# Side-chain replacements in a minibinder against ribosomal protein bS6

The site on small ribosomal subunit protein bS6 from Leptospiraceae poses a problem of mixed chemistry. Its strands and an adjoining loop display aromatic and aliphatic groups among acidic and basic ones, so a binder must cover nonpolar surface while leaving polar groups with partners or access to water.

Target sequence: MRNYEITAVYRTNAVEETRNSFKDILSKNGVAVQSEEDWGNKRLWHHVDGEENGFYHHFKCNAEPSSIAKIENDAKLNLNILKAMVIRQNG

Starting minibinder, 78 residues: HLSSEEKEEVERILQRMGVGYLRLVRAIERLIRENPDLSDEEVERLQDFLLDLGTYLMVLARKYAGEDFEFNFDDEEQ

Computed backbone of the complex, before any changes:
């Protein structure tokens, strides 16, 4: 298992529902969440499907490298998840 | 535990990156507007690329400059 940071960006009209869906995606794929932080609504400098803002949700977690592609693919199936960015941590 | 000097330098670098990013967004939006022959898929890839970069820039700003840092785009929003 490796340490990762995951930044999810949600549509602002369904934040709680979308947050729960994304956390289920993480759990289903064996991700051990170490901490999570709401970064809140942030302006999108590039409009996505008419959205001017997105809700940023940040995770520090531990997961198998093989889980990352599954998380990204599952997140794409939810239209309220605008982006799920995974950054591998050294150490 | 960045020093005050190190934090100020990081913020200055981040601000320059933010300005560069906004200029890139405007250039790509102009490119799309001026090239109606681009397919929907090509436009989508350009927009997704901008979202990737913008998301990464926001992560860097939060991680290295902290929650109180805000990009200043007043000169670029005109």

All structures and binding outcomes here are computed predictions, not measurements. Each mutant is built from, and compared with, the best design so far, called the incumbent.

## 1. R62V/F73R

The R62V/F73R mutant is predicted to bind about as strongly as the incumbent and is not retained. In binder helix 2, V62 keeps contact with target W39 and meets target K42, shedding both a salt bridge to target E37 and a like-charge approach to K42. In the binder's terminal loop, R73 still lies against target W45 and hydrogen-bonds to the backbone of target R43 and L44, but brings its charge near R43.

Elsewhere, binder D48 and E77 lose their salt bridges, while new contacts form with target W39 and W45. Gains and losses may cancel.

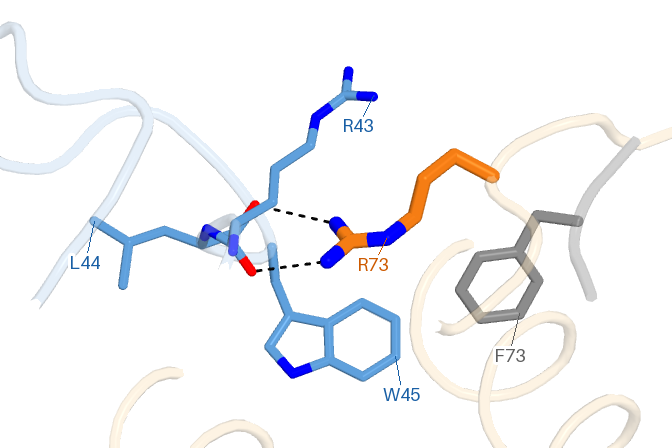
F73R beside target R43, L44 and W45, with the old side chain gray, the new one orange and target residues blue. Here and below, any dashes link polar atoms that lie close in one sampled model; the discussion ignores those that don't recur across predictions.

## 2. R62H

Mutant R62H behaves in the model much like the incumbent, which stays. Histidine remains against target W39 and hydrogen-bonds to it, giving up the salt bridge to target E37. The original arginine also lies near target K42, so its charge may bring little net benefit.

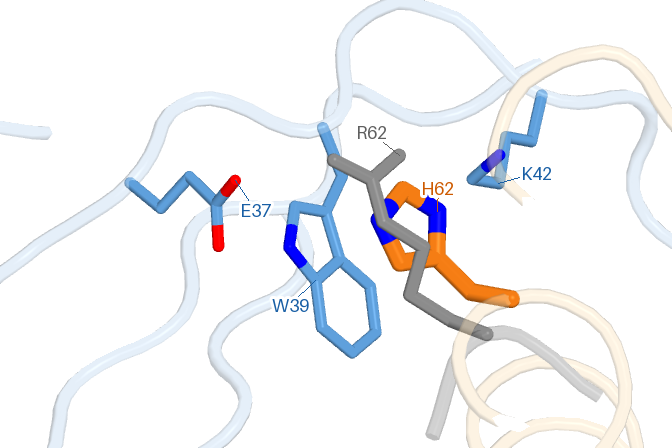
R62H with target E37, W39 and K42.

## 3. E77Q

Set against the incumbent, E77Q is judged equivalent in predicted binding and is not kept. The neutral amide loses the salt bridge between this binder loop position and target R43 and finds no lasting partner. An ion pair so near the chain end plausibly contributes little.

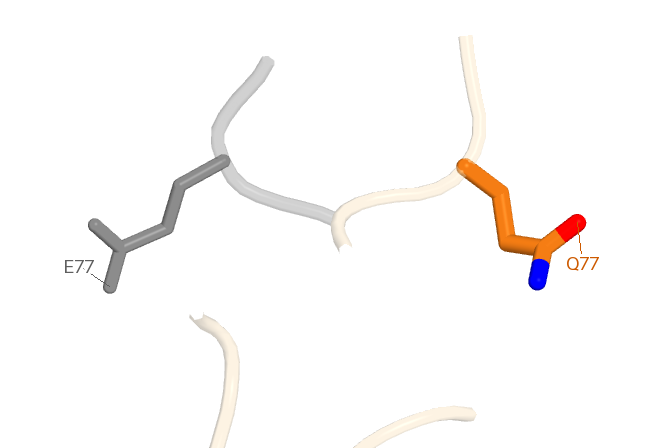
E77Q, with the old binder laid onto the new pose and no target residue near enough to draw.

## 4. T55Y

With T55Y installed, the design is predicted to be an inferior binder and is set aside. Binder T55, in helix 2, rests on K83 and M85 of a target strand. Tyrosine additionally reaches target V9 and L44, but the pose shifts: binder D48 and L51 lose target K83, and binder Y56 loses target I87. The ring seems too large to fit without displacing the helix.

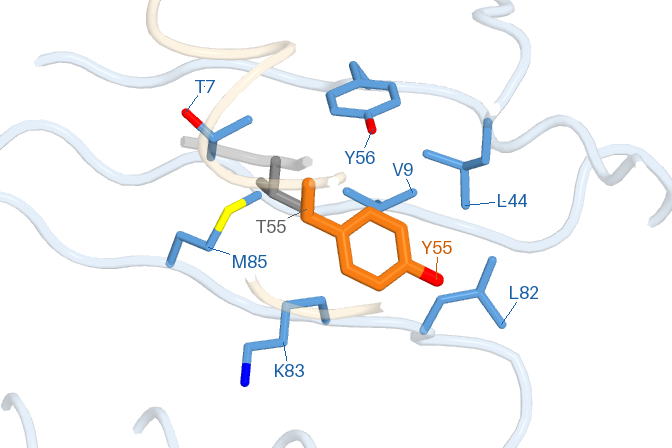
T55Y among target V9, L44, K83 and M85.

## 5. L51A/F73Y

With L51A/F73Y, the binder is expected to bind about as tightly, and the incumbent stands. In binder helix 2, L51 covers target L82 and K83, whereas the smaller alanine touches target H46. Binder Y73 preserves the aromatic contact with target W45, where binder L22 takes over from Y21, and binder E77 loses its salt bridge. Repacking may compensate for the shortened leucine, although neither replacement is tested alone.

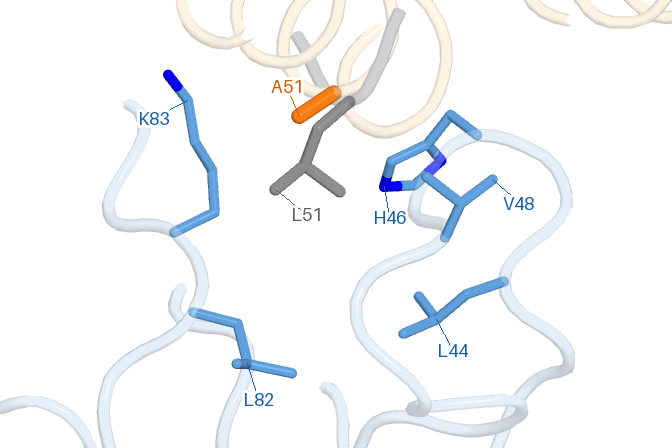
L51A near target H46, L82 and K83.

## 6. T55S

The T55S mutant is computed to bind less strongly than the incumbent and is dropped. Serine keeps contact with target M85 but loses target K83, while binder Y21 gains a hydrogen bond to target H46. Because serine is threonine without its methyl group, the result suggests that nonpolar bulk is useful here, within the size limit implied by tyrosine.

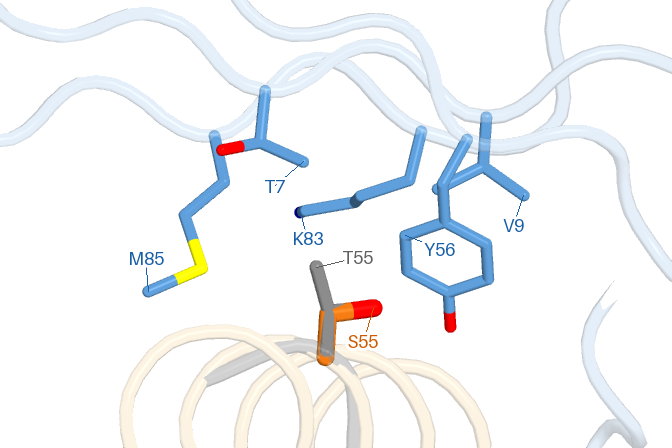
T55S facing target T7, Y56, K83 and M85.

## 7. V59D

Mutant V59D is modelled as a compromised binder and is not carried forward. Valine in binder helix 2 sits against target T7 and W39. Aspartate hydrogen-bonds to T7, but places a carboxylate against target W39 and M85 and close to target E5. Desolvation and charge repulsion probably outweigh the new bond.

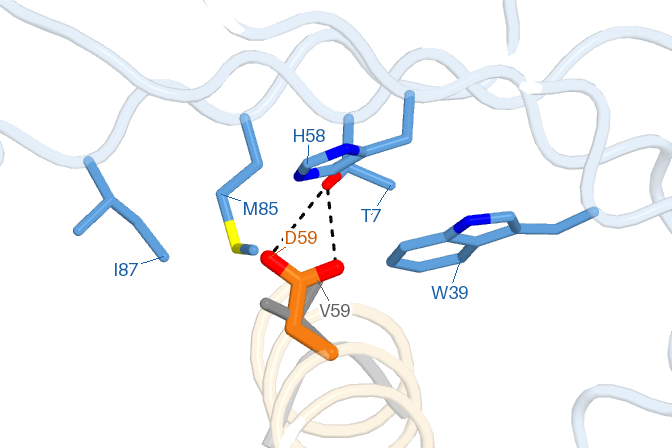
V59D with target T7, W39 and M85.

## 8. T55D/E77L

Compared with the incumbent, T55D/E77L is judged worse in predicted binding and is discarded. Binder D55 stays against target K83 and M85, adding a salt bridge to target R43 and a hydrogen bond to target Y56. Binder position 77 exchanges its own bridge to R43 for contact with target W45. Packing grows around target L44, but binder D48 and L51 release target K83.

Partly burying a charge at position 55 is a plausible cost, though the two replacements cannot be separated.

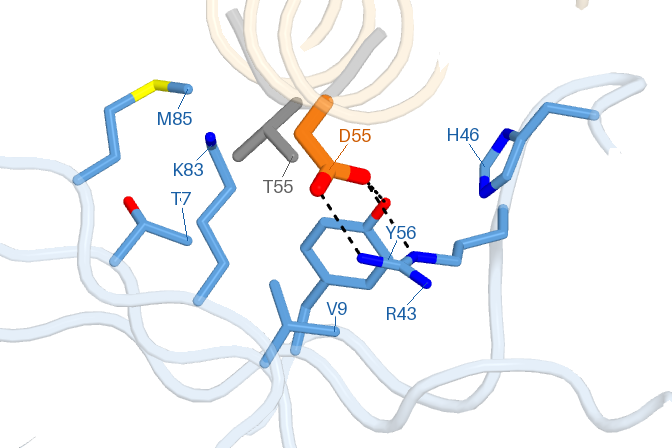
T55D with target R43, Y56, K83 and M85.

## 9. Y56V

With Y56V installed, the design is predicted to be an equivalent binder, leaving the incumbent in place. The tyrosine in binder helix 2 spans target M85 and I87, while valine reaches only M85, and binder T55 loses target K83. The ring's extra reach appears dispensable.

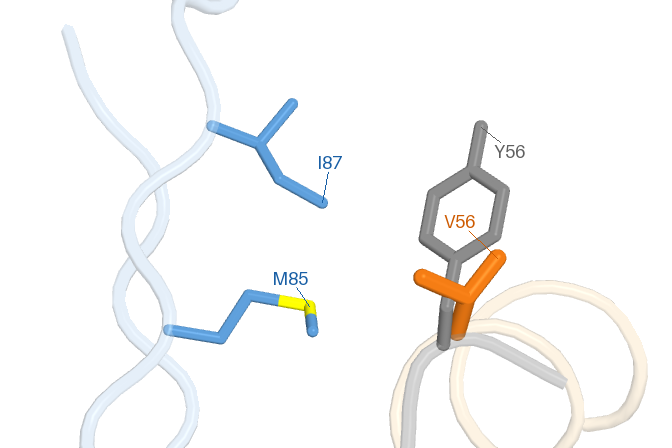
Binder Y56V beside target M85 and I87.

## 10. R62V

With R62V alone, the binder is expected to bind about as tightly, so the replacement is not adopted. Valine retains target W39 without the salt bridge to target E37. Binder E67 gains a backbone hydrogen bond with target K42, and binder D48 loses its bridge to target K83. Arginine, histidine and valine all touch W39 and fare alike, suggesting that charge is optional here.

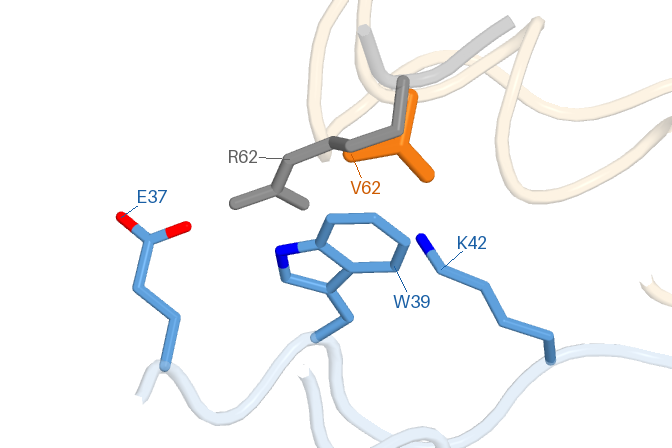
R62V with target E37, W39 and K42.

## 11. Q47T

The Q47T mutant is predicted to bind about as strongly as the incumbent, which is still the starting design. Q47, in binder helix 2, makes a backbone hydrogen bond with target H46, whereas threonine only grazes target V48. The contacts do not explain why this loss is tolerated.

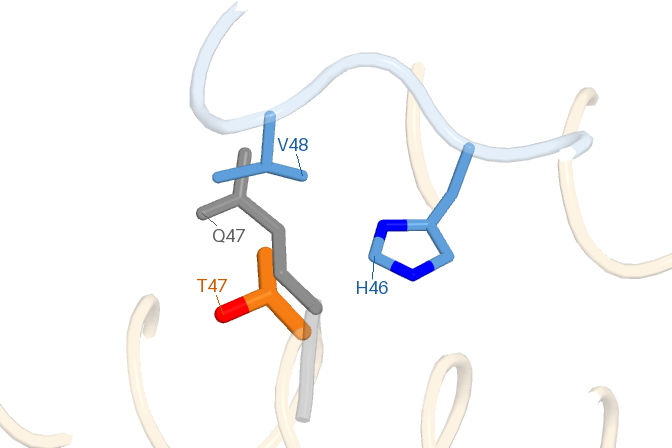
Q47T near target H46 and V48.

## 12. G54Q

Mutant G54Q behaves in the model as an improved binder and becomes the incumbent. Glycine in binder helix 2 has no persistent contact with the target. Glutamine extends to hydrogen-bond with the backbone of target R43 and W45 while lying against target L44 and W45. Binder D52 also gains packing against target K83.

The amide probably satisfies exposed main-chain groups while its methylenes fill vacant space. Replacing glycine may also stiffen the helix.

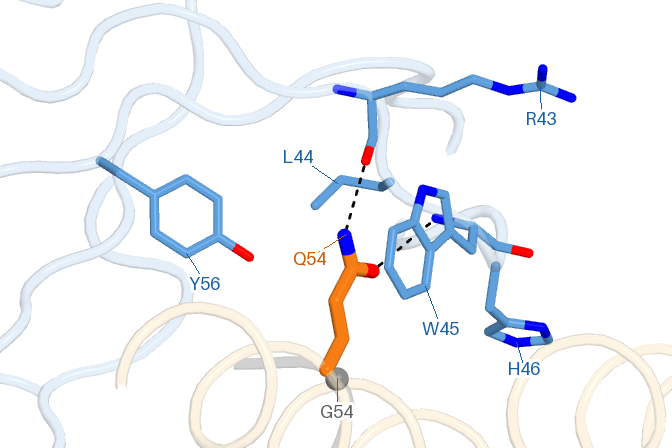
G54Q beside target R43, L44 and W45.

## 13. Q47N

Set against the G54Q incumbent, Q47N is judged better in predicted binding and is carried forward. In this background, binder Q47 simply rests on target H46. Asparagine, one methylene shorter, hydrogen-bonds to H46 and also touches target V48. The shorter amide may be better placed for this target loop. Threonine was tested before G54Q, so the two are not strictly comparable.

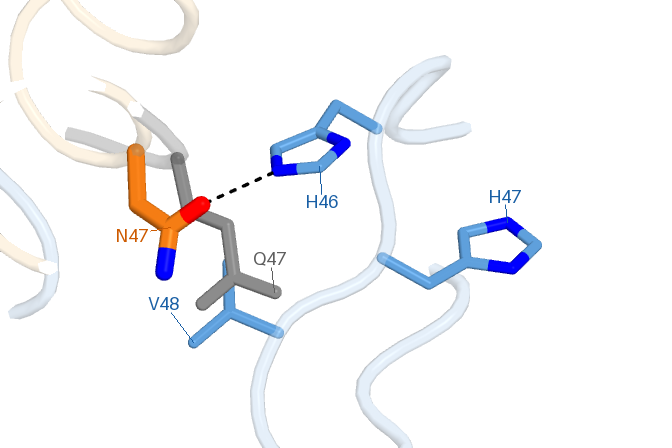
Q47N with target H46, H47 and V48.

## 14. Y56V

With Y56V installed on Q47N/G54Q, the design is again predicted to be an equivalent binder, and tyrosine stays. Valine keeps target M85 and loses target I87. The same result in two backgrounds strengthens the inference that the I87 contact adds little.

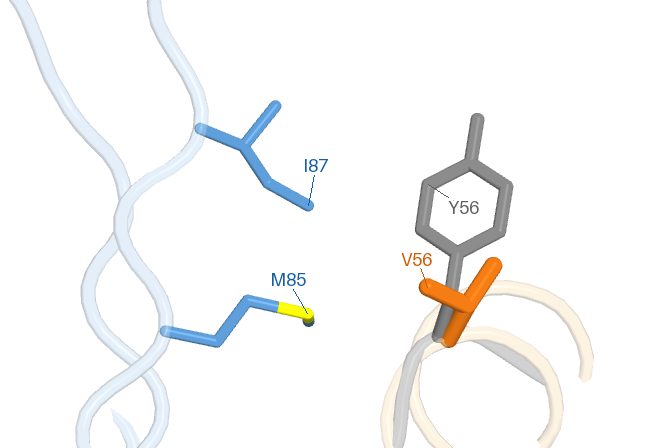
Binder Y56V with target M85 and I87.

## 15. V25K/T55V

With V25K/T55V, the binder is expected to bind more tightly, and both replacements join the incumbent. In binder helix 1, V25 touches target H46 in this background, while the longer lysine lies along both W45 and H46. Binder V55 meets the same target residues as the threonine now does (T7, Y56, K83 and M85), with a methyl in place of the hydroxyl.

Binder L57 and M58 gain contact with target W45. Binder E29 loses its hydrogen bond and packing with target H46, and binder N47 loses target V48. Fuller coverage of W45 and a less polar fit at position 55 are both plausible causes, but neither is isolated.

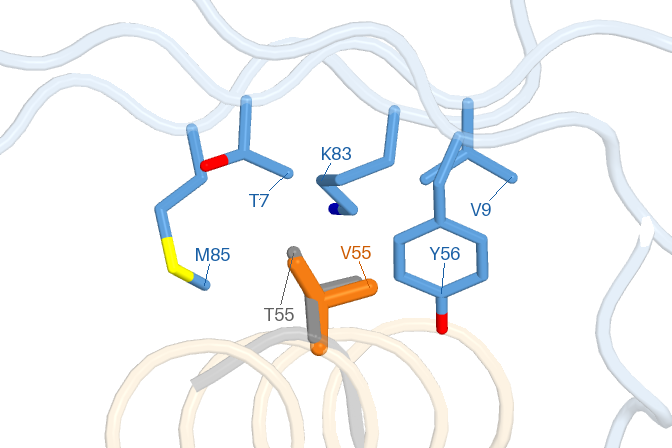
T55V among target T7, Y56, K83 and M85.

## 16. F73L

The F73L mutant is computed to bind about as strongly as the incumbent and is not retained. Leucine in the binder loop lies against target W45 as phenylalanine does, so this contact apparently needs no aromatic ring.

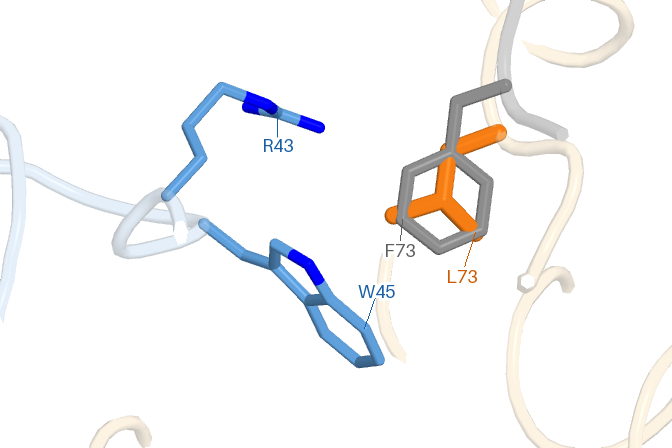
F73L beside target R43 and W45.

## The resulting design

The best design is V25K/Q47N/G54Q/T55V. Its predicted binding is far better than that of the starting design, and its interface is modelled with confidence.

Final sequence: HLSSEEKEEVERILQRMGVGYLRLKRAIERLIRENPDLSDEEVERLNDFLLDLQVYLMVLARKYAGEDFEFNFDDEEQ

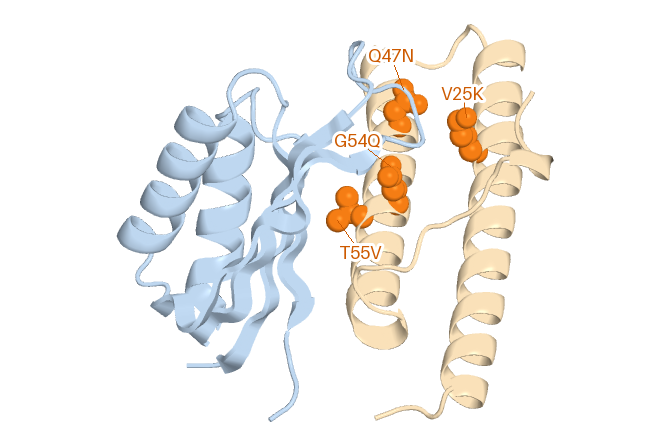
The final complex, with the target pale blue, the binder pale orange and side chains that differ from the start as orange spheres.

## What the predictions favor

The predictions favor a helix that lays compact, uncharged side chains on the target's strands. Binder position 55 suits a beta-branched residue: valine appears in the best design, whereas serine, tyrosine and a double mutant containing aspartate fall behind threonine. At binder position 59, over target T7 and W39, valine is preferred, and an acid near target E5 is best avoided.

At the target's loop, the model favors glutamine at binder position 54, reaching the backbone of target R43 and W45. It also favors asparagine at binder position 47 against target H46, although that hydrogen bond does not persist in the final complex. Target W45 is surrounded by nonpolar surface from binder Y21, L57, M58, F71 and F73, together with the long side chain of K25, whose benefit is seen only alongside T55V.

Binder positions 56, 62, 73 and 77 tolerate some replacement without predicted gain. Salt bridges from binder D48 and D52 to target K83, and from binder K63 to target E5, remain but are not tested directly. Overall, the predictions favor well-placed amides at the loop and a close fit on the strands, without excess bulk or added negative charge at the center.